# Side-chain changes in a minibinder against an SRPBCC family protein

Target, an SRPBCC family protein from Bacteroidales: MSTTKITSEILKIESPIRDVYALLSDFSRIGRLVEMAKQMGMTNGLEMDKISEKIESTRFTEDACYITLKGMGELAVKIVEKEEPKLIKLGGDGATPFEFNLWIQLLENGPYDTRMKITFQGELNMVMKMMLKGKLEKGINQLGEGLAKIPYSLLSNSGF

Starting minibinder, 63 residues: SGIFGEIFLDLEFSMDLYPIAIEYKRFYDEGYSDPEKMKEYEKLFYKQGISYDEIMKILASLD

Predicted structure:
């Protein structure tokens, strides 16, 4: 096992930092957003994601996302540290194949200009490193780009 | 958009391959003690795109 660290590009979010933090620090809101997206247009431009075929169920609480995989145990991604409004730290729990953390760091650059950076850190063995590292880098950047597209202020104003 | 599915699949395969790497290392350290199993295991690694040179790096990481 050795430490693998991957940092995203800096993403710009055209919303106040309080709206961004409020959504990203609450997995129950993320869960409702996921459910709404499924109902409104999950099939639009849908390419089959192999992970979605293996997911038996998901469950969201304020601090955690629990994922049950078909024929396997439950794992969780949990908020393990918060520092409002600038930091949300995630960690794995349960049947995780390796120890990992994810940091979401926010910086206020203006009243409607929040900058975001995502850092992944995991303890990977050599087989995992050979098979995953390039894809993890792409995945971390795609996660950042996806989170940056969420309409934070619209959702906040709607009582989401 | 499919990248997380690919990550998960590769992760699953890496978990399956890790105990195989350990057993392959044992045969290797014993002086190629089960050459037929070793050849079978090499095929499993090749199927995942892991070359013989990369198998040797994996073995070195297990020391």
């Amino acid at each position: 096992m050795s430490t693998t660290k991957i940092t995203s590009e800096i993403l710009k979010i055209e919303s106040p930092i309080r709206d961004v933090y409020a959504l990203l620090s609450d997995f129950s809101r993320i869960g409702r957003l996921v459910e709404m997206a499924k109902q409104m247009g999950m099939t639009n431009g849908l390419e089959m994601d192999k992970i979605s075929e293996k997911i038996e169920s998901t469950r969201f609480t304020e601090d955690a996302c629990y994922i049950t995989l078909k024929g396997m145990g439950e794992l969780a991604v949990k908020i393990v540290e918060k520092e409002e409004p600038k930091l949300i730290k995630l960690g794995g729990d349960g049947a995780t194949p390796f120890e990992f953390n994810l940091w979401i760091q926010l910086l206020e650059n203006g009243p409607y200009d929040t900058r975001m950076k995502i850092t992944f850190q995991g303890e990977l063995n050599m087989v995992m490193k050979m098979m995953l590292k390039g894809k993890l880098e792409k995945g971390i950047n795609q996660l950042g780009e996806g989170l940056a597209k969420i309409p934070y202020s619209l959702l906040s104003n709607s009582g989401f | 958009s499919g990248i997380f599915g690919e990550i998960f699949l590769d992760l699953e395969f890496s978990m399956d391959l890790y105990p195989i790497a350990i057993e392959y290392k044992r045969f290797y350290d014993e002086g190629y003690s089960d050459p037929e199993k070793m050849k079978e295991y090499e095929k499993l690694f090749y199927k995942q795109g892991i070359s013989y040179d990369e198998i040797m790096k994996i073995l070195a990481s297990l020391d």

The site was a largely helical stretch of the target from N125 to L143, rich in methionines and other hydrophobic residues, together with P97, F98 and the region from D49 to K54. Binder helix 1 made most of the contacts, while binder residues between Q48 and S61 covered target M126, V127, M130 and M131.

All structures were computed, and every verdict on binding came from a prediction rather than a measurement. Each candidate was compared with the parent, the best design up to that point.

## 1. I3V/F8D

I3V/F8D, in helix 1, was expected to hurt. Binder I3 had rested against target K135, K138, G139 and Q142, and binder F8 against target I51 and K54. The candidate could not be placed reliably. Both changes removed hydrophobic surface, a plausible cause, but their effects were not separated.

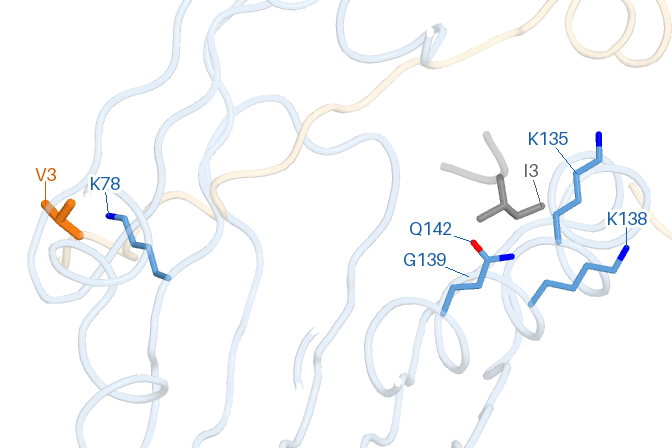
I3V overlaid on the parent's pose, with the old side chain gray, the new one orange and target K78, K135, K138, G139 and Q142 blue. Throughout, dashed lines are the polar contacts of just the one model drawn; the discussion ignores those that don't recur across predictions.

## 2. Y18S

The Y18S candidate was expected to be a weaker binder. Further along helix 1, Y18 had leaned on target loop residue N125, and with serine the binding mode became uncertain. Serine was probably too short to replace the ring's contact.

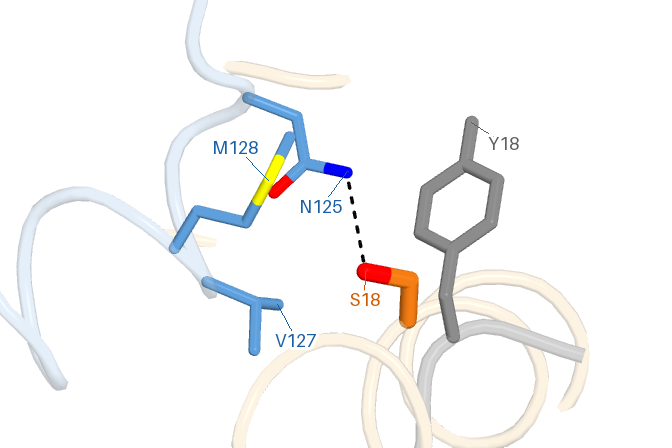
Y18S with target N125, V127 and M128.

## 3. F13A

F13A was expected to help greatly, and this candidate became the parent. Both the old and new helix 1 side chains only grazed target M131, and binder D10 lost its contact with that methionine. The contacts did not explain the gain, though a bulky ring with little to bury against may have been a liability.

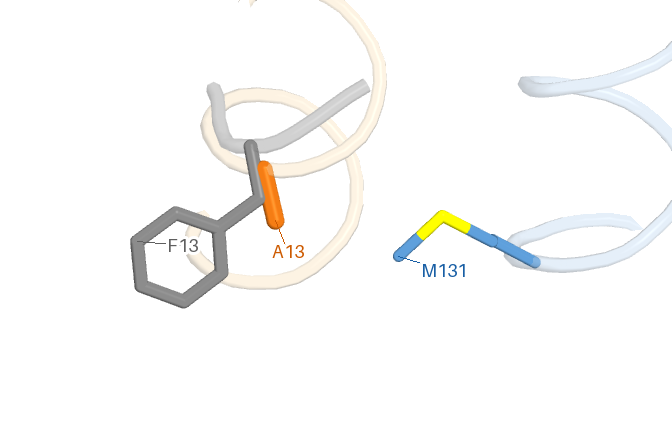
F13A beside target M131.

## 4. I3R/L11V

Together, I3R and L11V were expected to hurt badly. In the parent's helix 1, I3 lay along the target helix around G139, and L11 sat among target P97, F98 and L132. No dependable complex emerged. A long, charged arginine may have fitted poorly, valine may have fallen short of the hydrophobic cluster, or both.

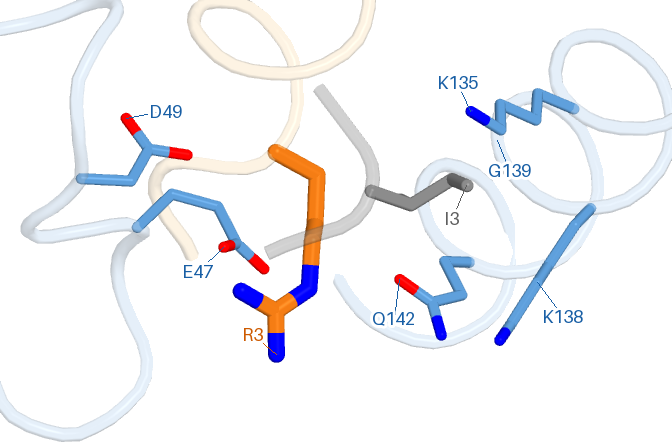
I3R overlaid on the parent's pose, with target E47, D49, K135, K138, G139 and Q142.

## 5. G2S/E54D

G2S/E54D was expected to give a stronger binder, and both changes were carried forward. In the binder's N-terminal loop, G2 had brushed target D49, whereas serine lay against target K50. In helix 3, the shorter D54 kept its contact with target M130, and elsewhere binder S14 gained target M131. The added contacts may have contributed, but neither change was tested alone.

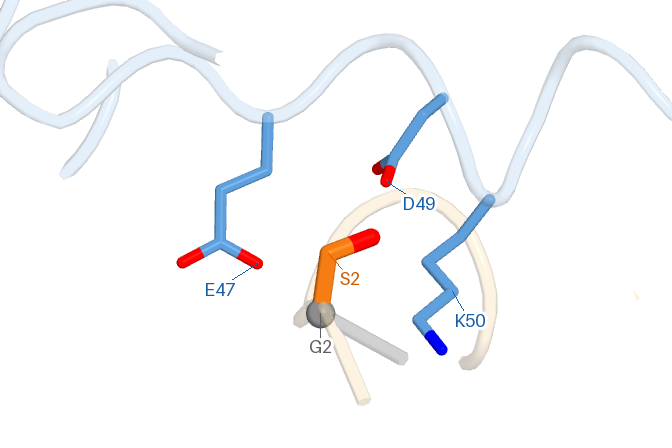
G2S near target E47, D49 and K50.

## 6. Q48N

Q48N was expected to make little difference and was not kept. In helix 2, both amides reached target M131, although binder S14 lost its contact with that residue. The position appeared to tolerate the shorter side chain.

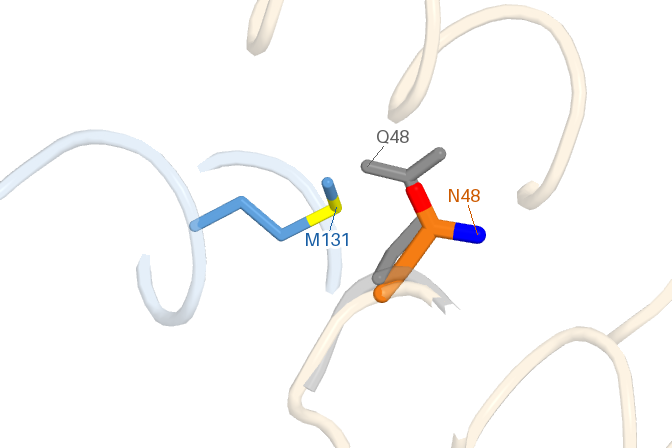
Q48N beside target M131.

## 7. I7M/F8L

A weaker binder was expected from I7M/F8L. Methionine at binder position 7 preserved isoleucine's contacts with target K135 and L136. Leucine at position 8 lost target K54 and only skimmed target L69 and M72. That made the missing ring a suspect, though the pairing left the cause open.

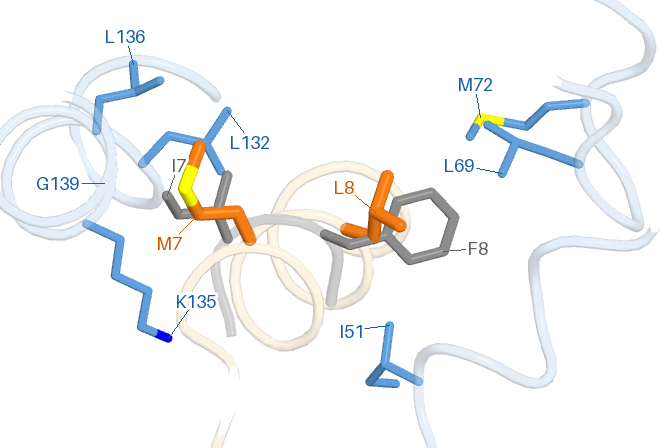
I7M/F8L among target I51, L69, M72, L132, K135, L136 and G139.

## 8. F8E/I58A

F8E/I58A was expected to hurt severely. Binder F8 had met target K54, and I58 in helix 3 had nestled among target M126, V127 and M130. The candidate had no trustworthy placement, perhaps because it gave up hydrophobic packing in two separate parts of the interface.

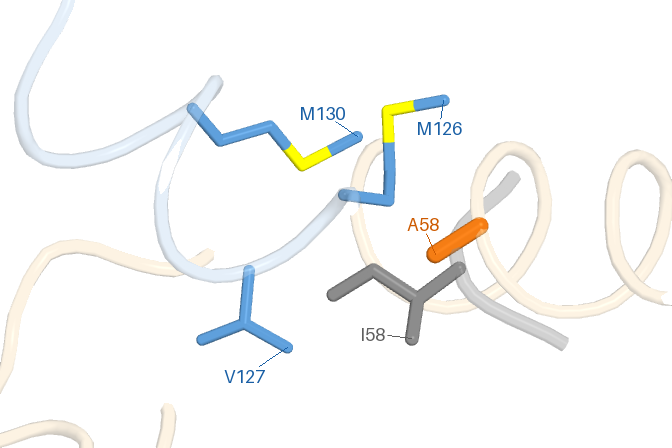
I58A overlaid on the parent's pose, with target M126, V127 and M130.

## 9. F8D

With F8D alone, the candidate was expected to be a much weaker binder. The ring had lain against target K54, and no reliable arrangement was found for aspartate. An acid beside a lysine can look attractive, but lysine also offers a long hydrocarbon stem, and this position seemed to depend on nonpolar packing.

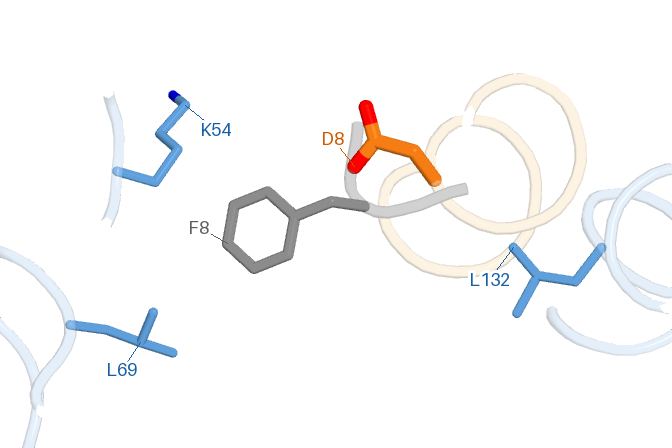
F8D overlaid on the parent's pose, with target K54, L69 and L132.

## 10. I58F

I58F was expected to hurt a great deal. Phenylalanine retained target M126 and M130 but lost V127. Binder K57 lost target M130 while binder I50 gained it, and binder Y18 gained target V127. The shuffle suggested that the ring was too large for isoleucine's niche and displaced its neighbours.

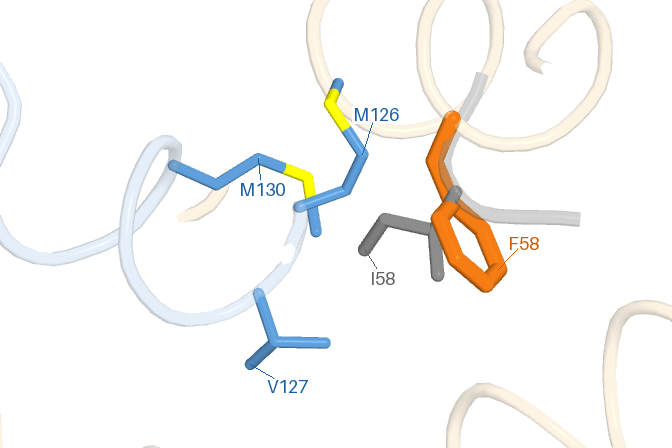
I58F with target M126, V127 and M130.

## 11. I7F/S14I

The I7F/S14I candidate was expected to be a far weaker binder. In helix 1, I7 had contacted target K135 and L136, and S14 had faced target V127, M128 and M131. The new complex was too uncertain to read. Both changes added bulk, so either may have held the helix off the target.

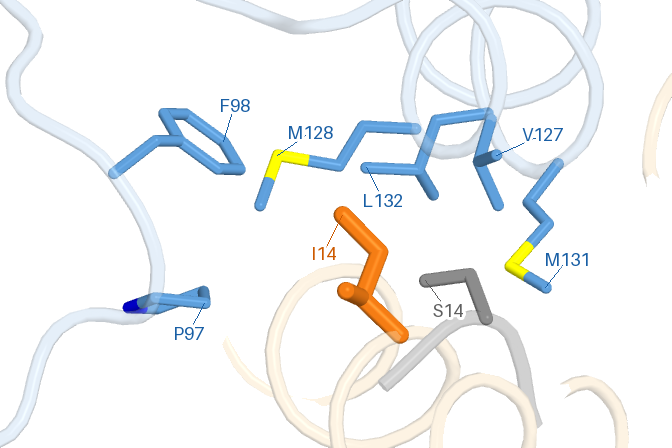
S14I among target P97, F98, V127, M128, M131 and L132.

## 12. I3V

On its own, I3V was expected to hurt. Valine still touched target K135, K138 and Q142 but no longer reached G139. Binder F4 also lost target L143, and binder E6 lost its salt bridge to target K135. Isoleucine's extra carbon probably filled the hollow over the glycine and helped seat helix 1.

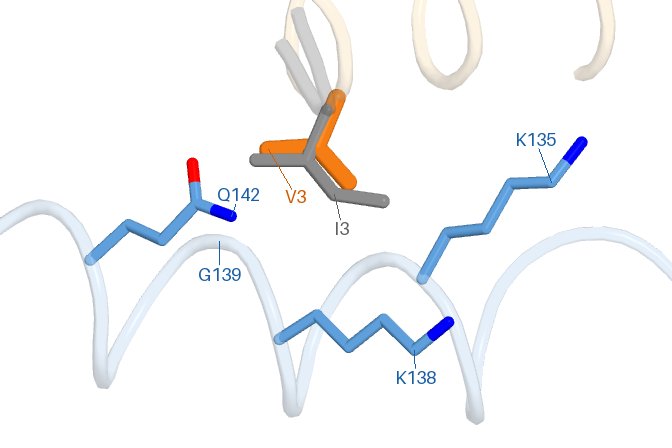
I3V with target K135, K138, G139 and Q142.

## 13. L9R/Y18W

L9R/Y18W was expected to help, and the candidate became the parent. Binder L9 had made only glancing contact with target K54, and arginine found no lasting partner. Tryptophan kept target N125 and added V127. Binder L17 shifted from target M131 to V127, and binder S14 also lost M131. Either the broader ring or a polar residue at the interface's edge could have been responsible.

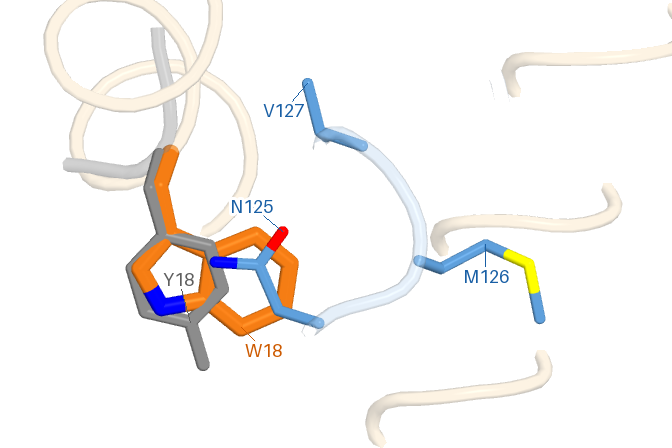
Y18W with target N125, M126 and V127.

## 14. W18Y

Reverting with W18Y was expected to leave binding about the same, so W18 stayed. Tyrosine held target N125 and lost V127, while binder S14 and L17 regained target M131. Either ring seemed adequate. Because this candidate still carried R9, it pointed to L9R as the likelier source of the preceding gain, although no direct contact accounted for that.

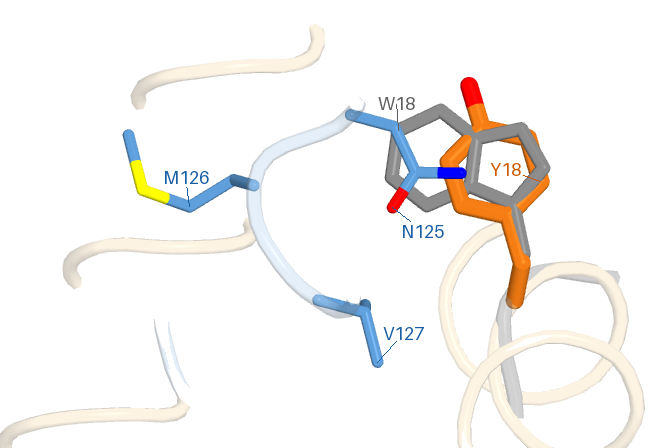
W18Y with target N125, M126 and V127.

## 15. I58F

Tried on the parent carrying R9 and W18, I58F was again expected to give a much weaker binder. The ring kept target M126 but lost V127 and M130. Binder K57 and S61 lost target M130 and M126 respectively, suggesting that helix 3 had been unseated. New contacts from binder L11 to target M128 and binder I50 to target M130 apparently did not compensate.

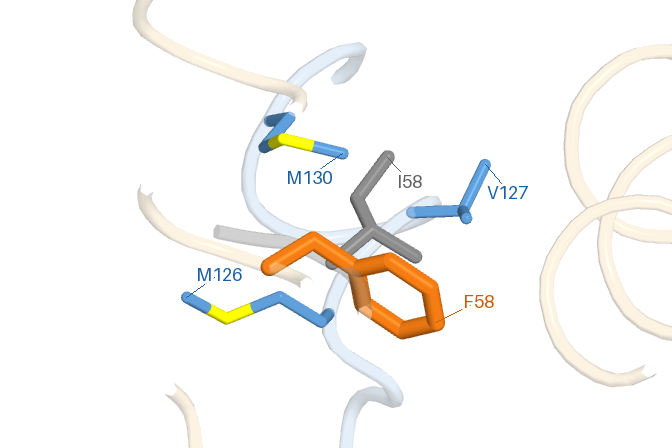
I58F beside target M126, V127 and M130.

## 16. W18M/D54L

W18M/D54L was expected to hurt sharply. Binder M18 kept target N125 but lost V127, binder L54 still met target M130, and binder D10 gained target M131. These contacts explained little, since W18Y had also lost V127 at no clear cost. The missing aromatic ring, the missing negative charge or both may have mattered.

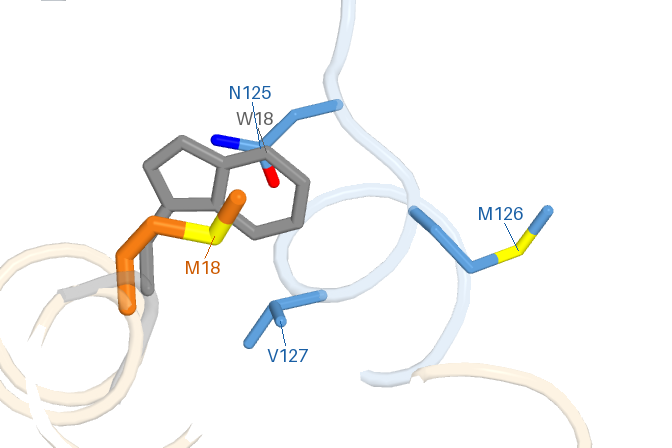
W18M with target N125, M126 and V127.

## 17. S14A

S14A was expected neither to help nor to hurt, and the parent stood. Alanine touched target V127 and M128 as serine had, and binder L11 gained target M128. The hydroxyl appeared dispensable, with small size probably the more important property.

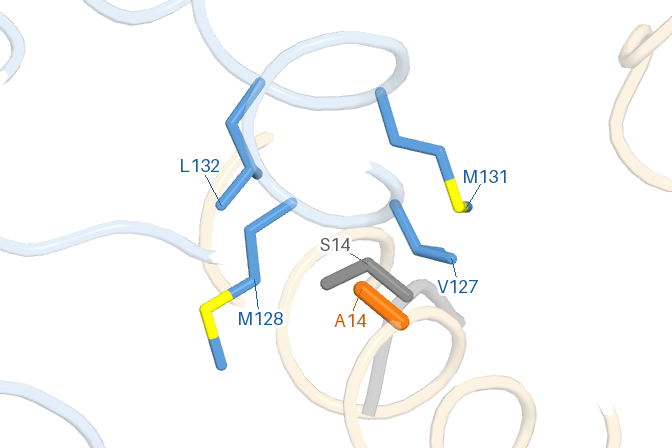
S14A among target V127, M128, M131 and L132.

## 18. L11Y/I50V

A far weaker binder was expected from L11Y/I50V. Binder L11 had fitted against target P97, F98 and L132, and binder loop residue I50 had covered target M131. The candidate gave no credible binding mode. Tyrosine may have been too large and polar for leucine's place, but the shorter valine could also have contributed.

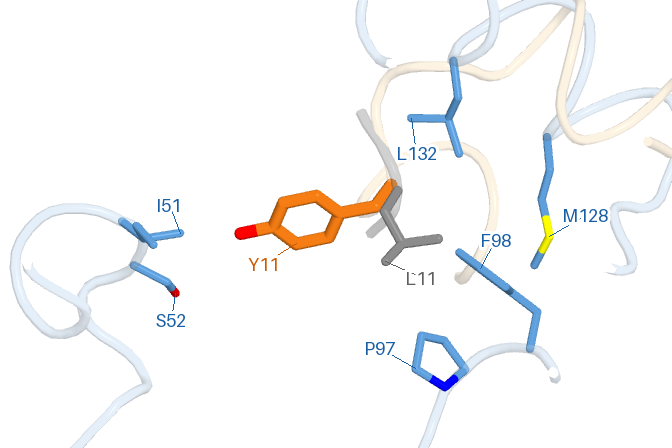
L11Y overlaid on the parent's pose, with target I51, S52, P97, F98, M128 and L132.

## 19. F4L/I7R

F4L/I7R was expected to hurt heavily. In helix 1, F4 had bridged target I51, G139 and L143, while I7 lay on target K135 and L136. The candidate's position on the target was unresolved. Losing the ring could have left a gap, and arginine would have brought positive charge beside a lysine and a leucine, but neither effect was isolated.

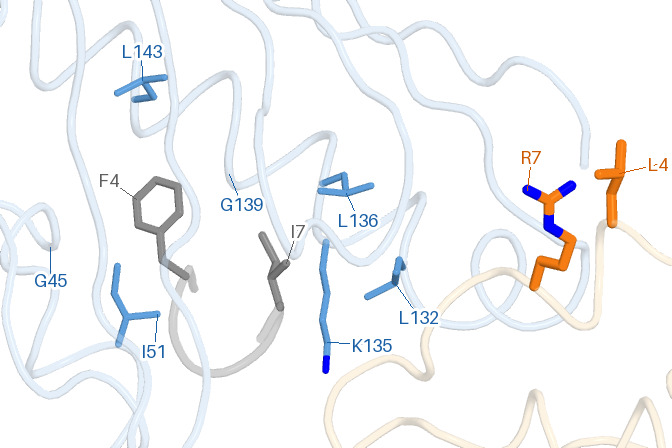
F4L/I7R overlaid on the parent's pose, with target G45, I51, L132, K135, L136, G139 and L143.

## The best design and what the target wants

Candidate 13 ranked highest. It carried G2S/L9R/F13A/Y18W/E54D, had a confidently modelled interface and was expected to be a much stronger binder than the start.

Its sequence: SSIFGEIFRDLEASMDLWPIAIEYKRFYDEGYSDPEKMKEYEKLFYKQGISYDDIMKILASLD

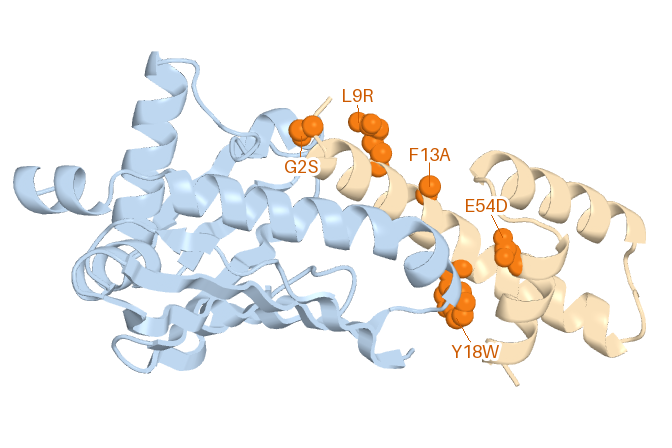
The whole final complex, with the target pale blue, the binder pale orange and side chains that differ from the start as orange spheres.

The predictions favored a closely fitted hydrophobic face on binder helix 1. Single changes supported isoleucine at position 3 over target G139, phenylalanine rather than an acid at 8, serine or alanine at 14, and tyrosine or tryptophan at 18 beside target N125. Binder F4, I7 and L11 covered target I51, P97, F98, L132, L136 and L143 and seemed best retained, though they were changed only in pairs. Alongside that face, binder E6 and D10 formed salt bridges with target K135, and binder E12 with target K54.

On helix 3, the predictions favored isoleucine at 58 against target M126, V127 and M130, while helix 2 accepted either amide at 48. At the binder's margins they preferred alanine to phenylalanine at 13 and, less directly, arginine to leucine at 9. They argued against shortening I3, placing an acid at 8, cutting 18 down to serine or putting phenylalanine at 58. Paired changes also cautioned against arginine at 3 or 7 and added bulk at 7, 11 or 14.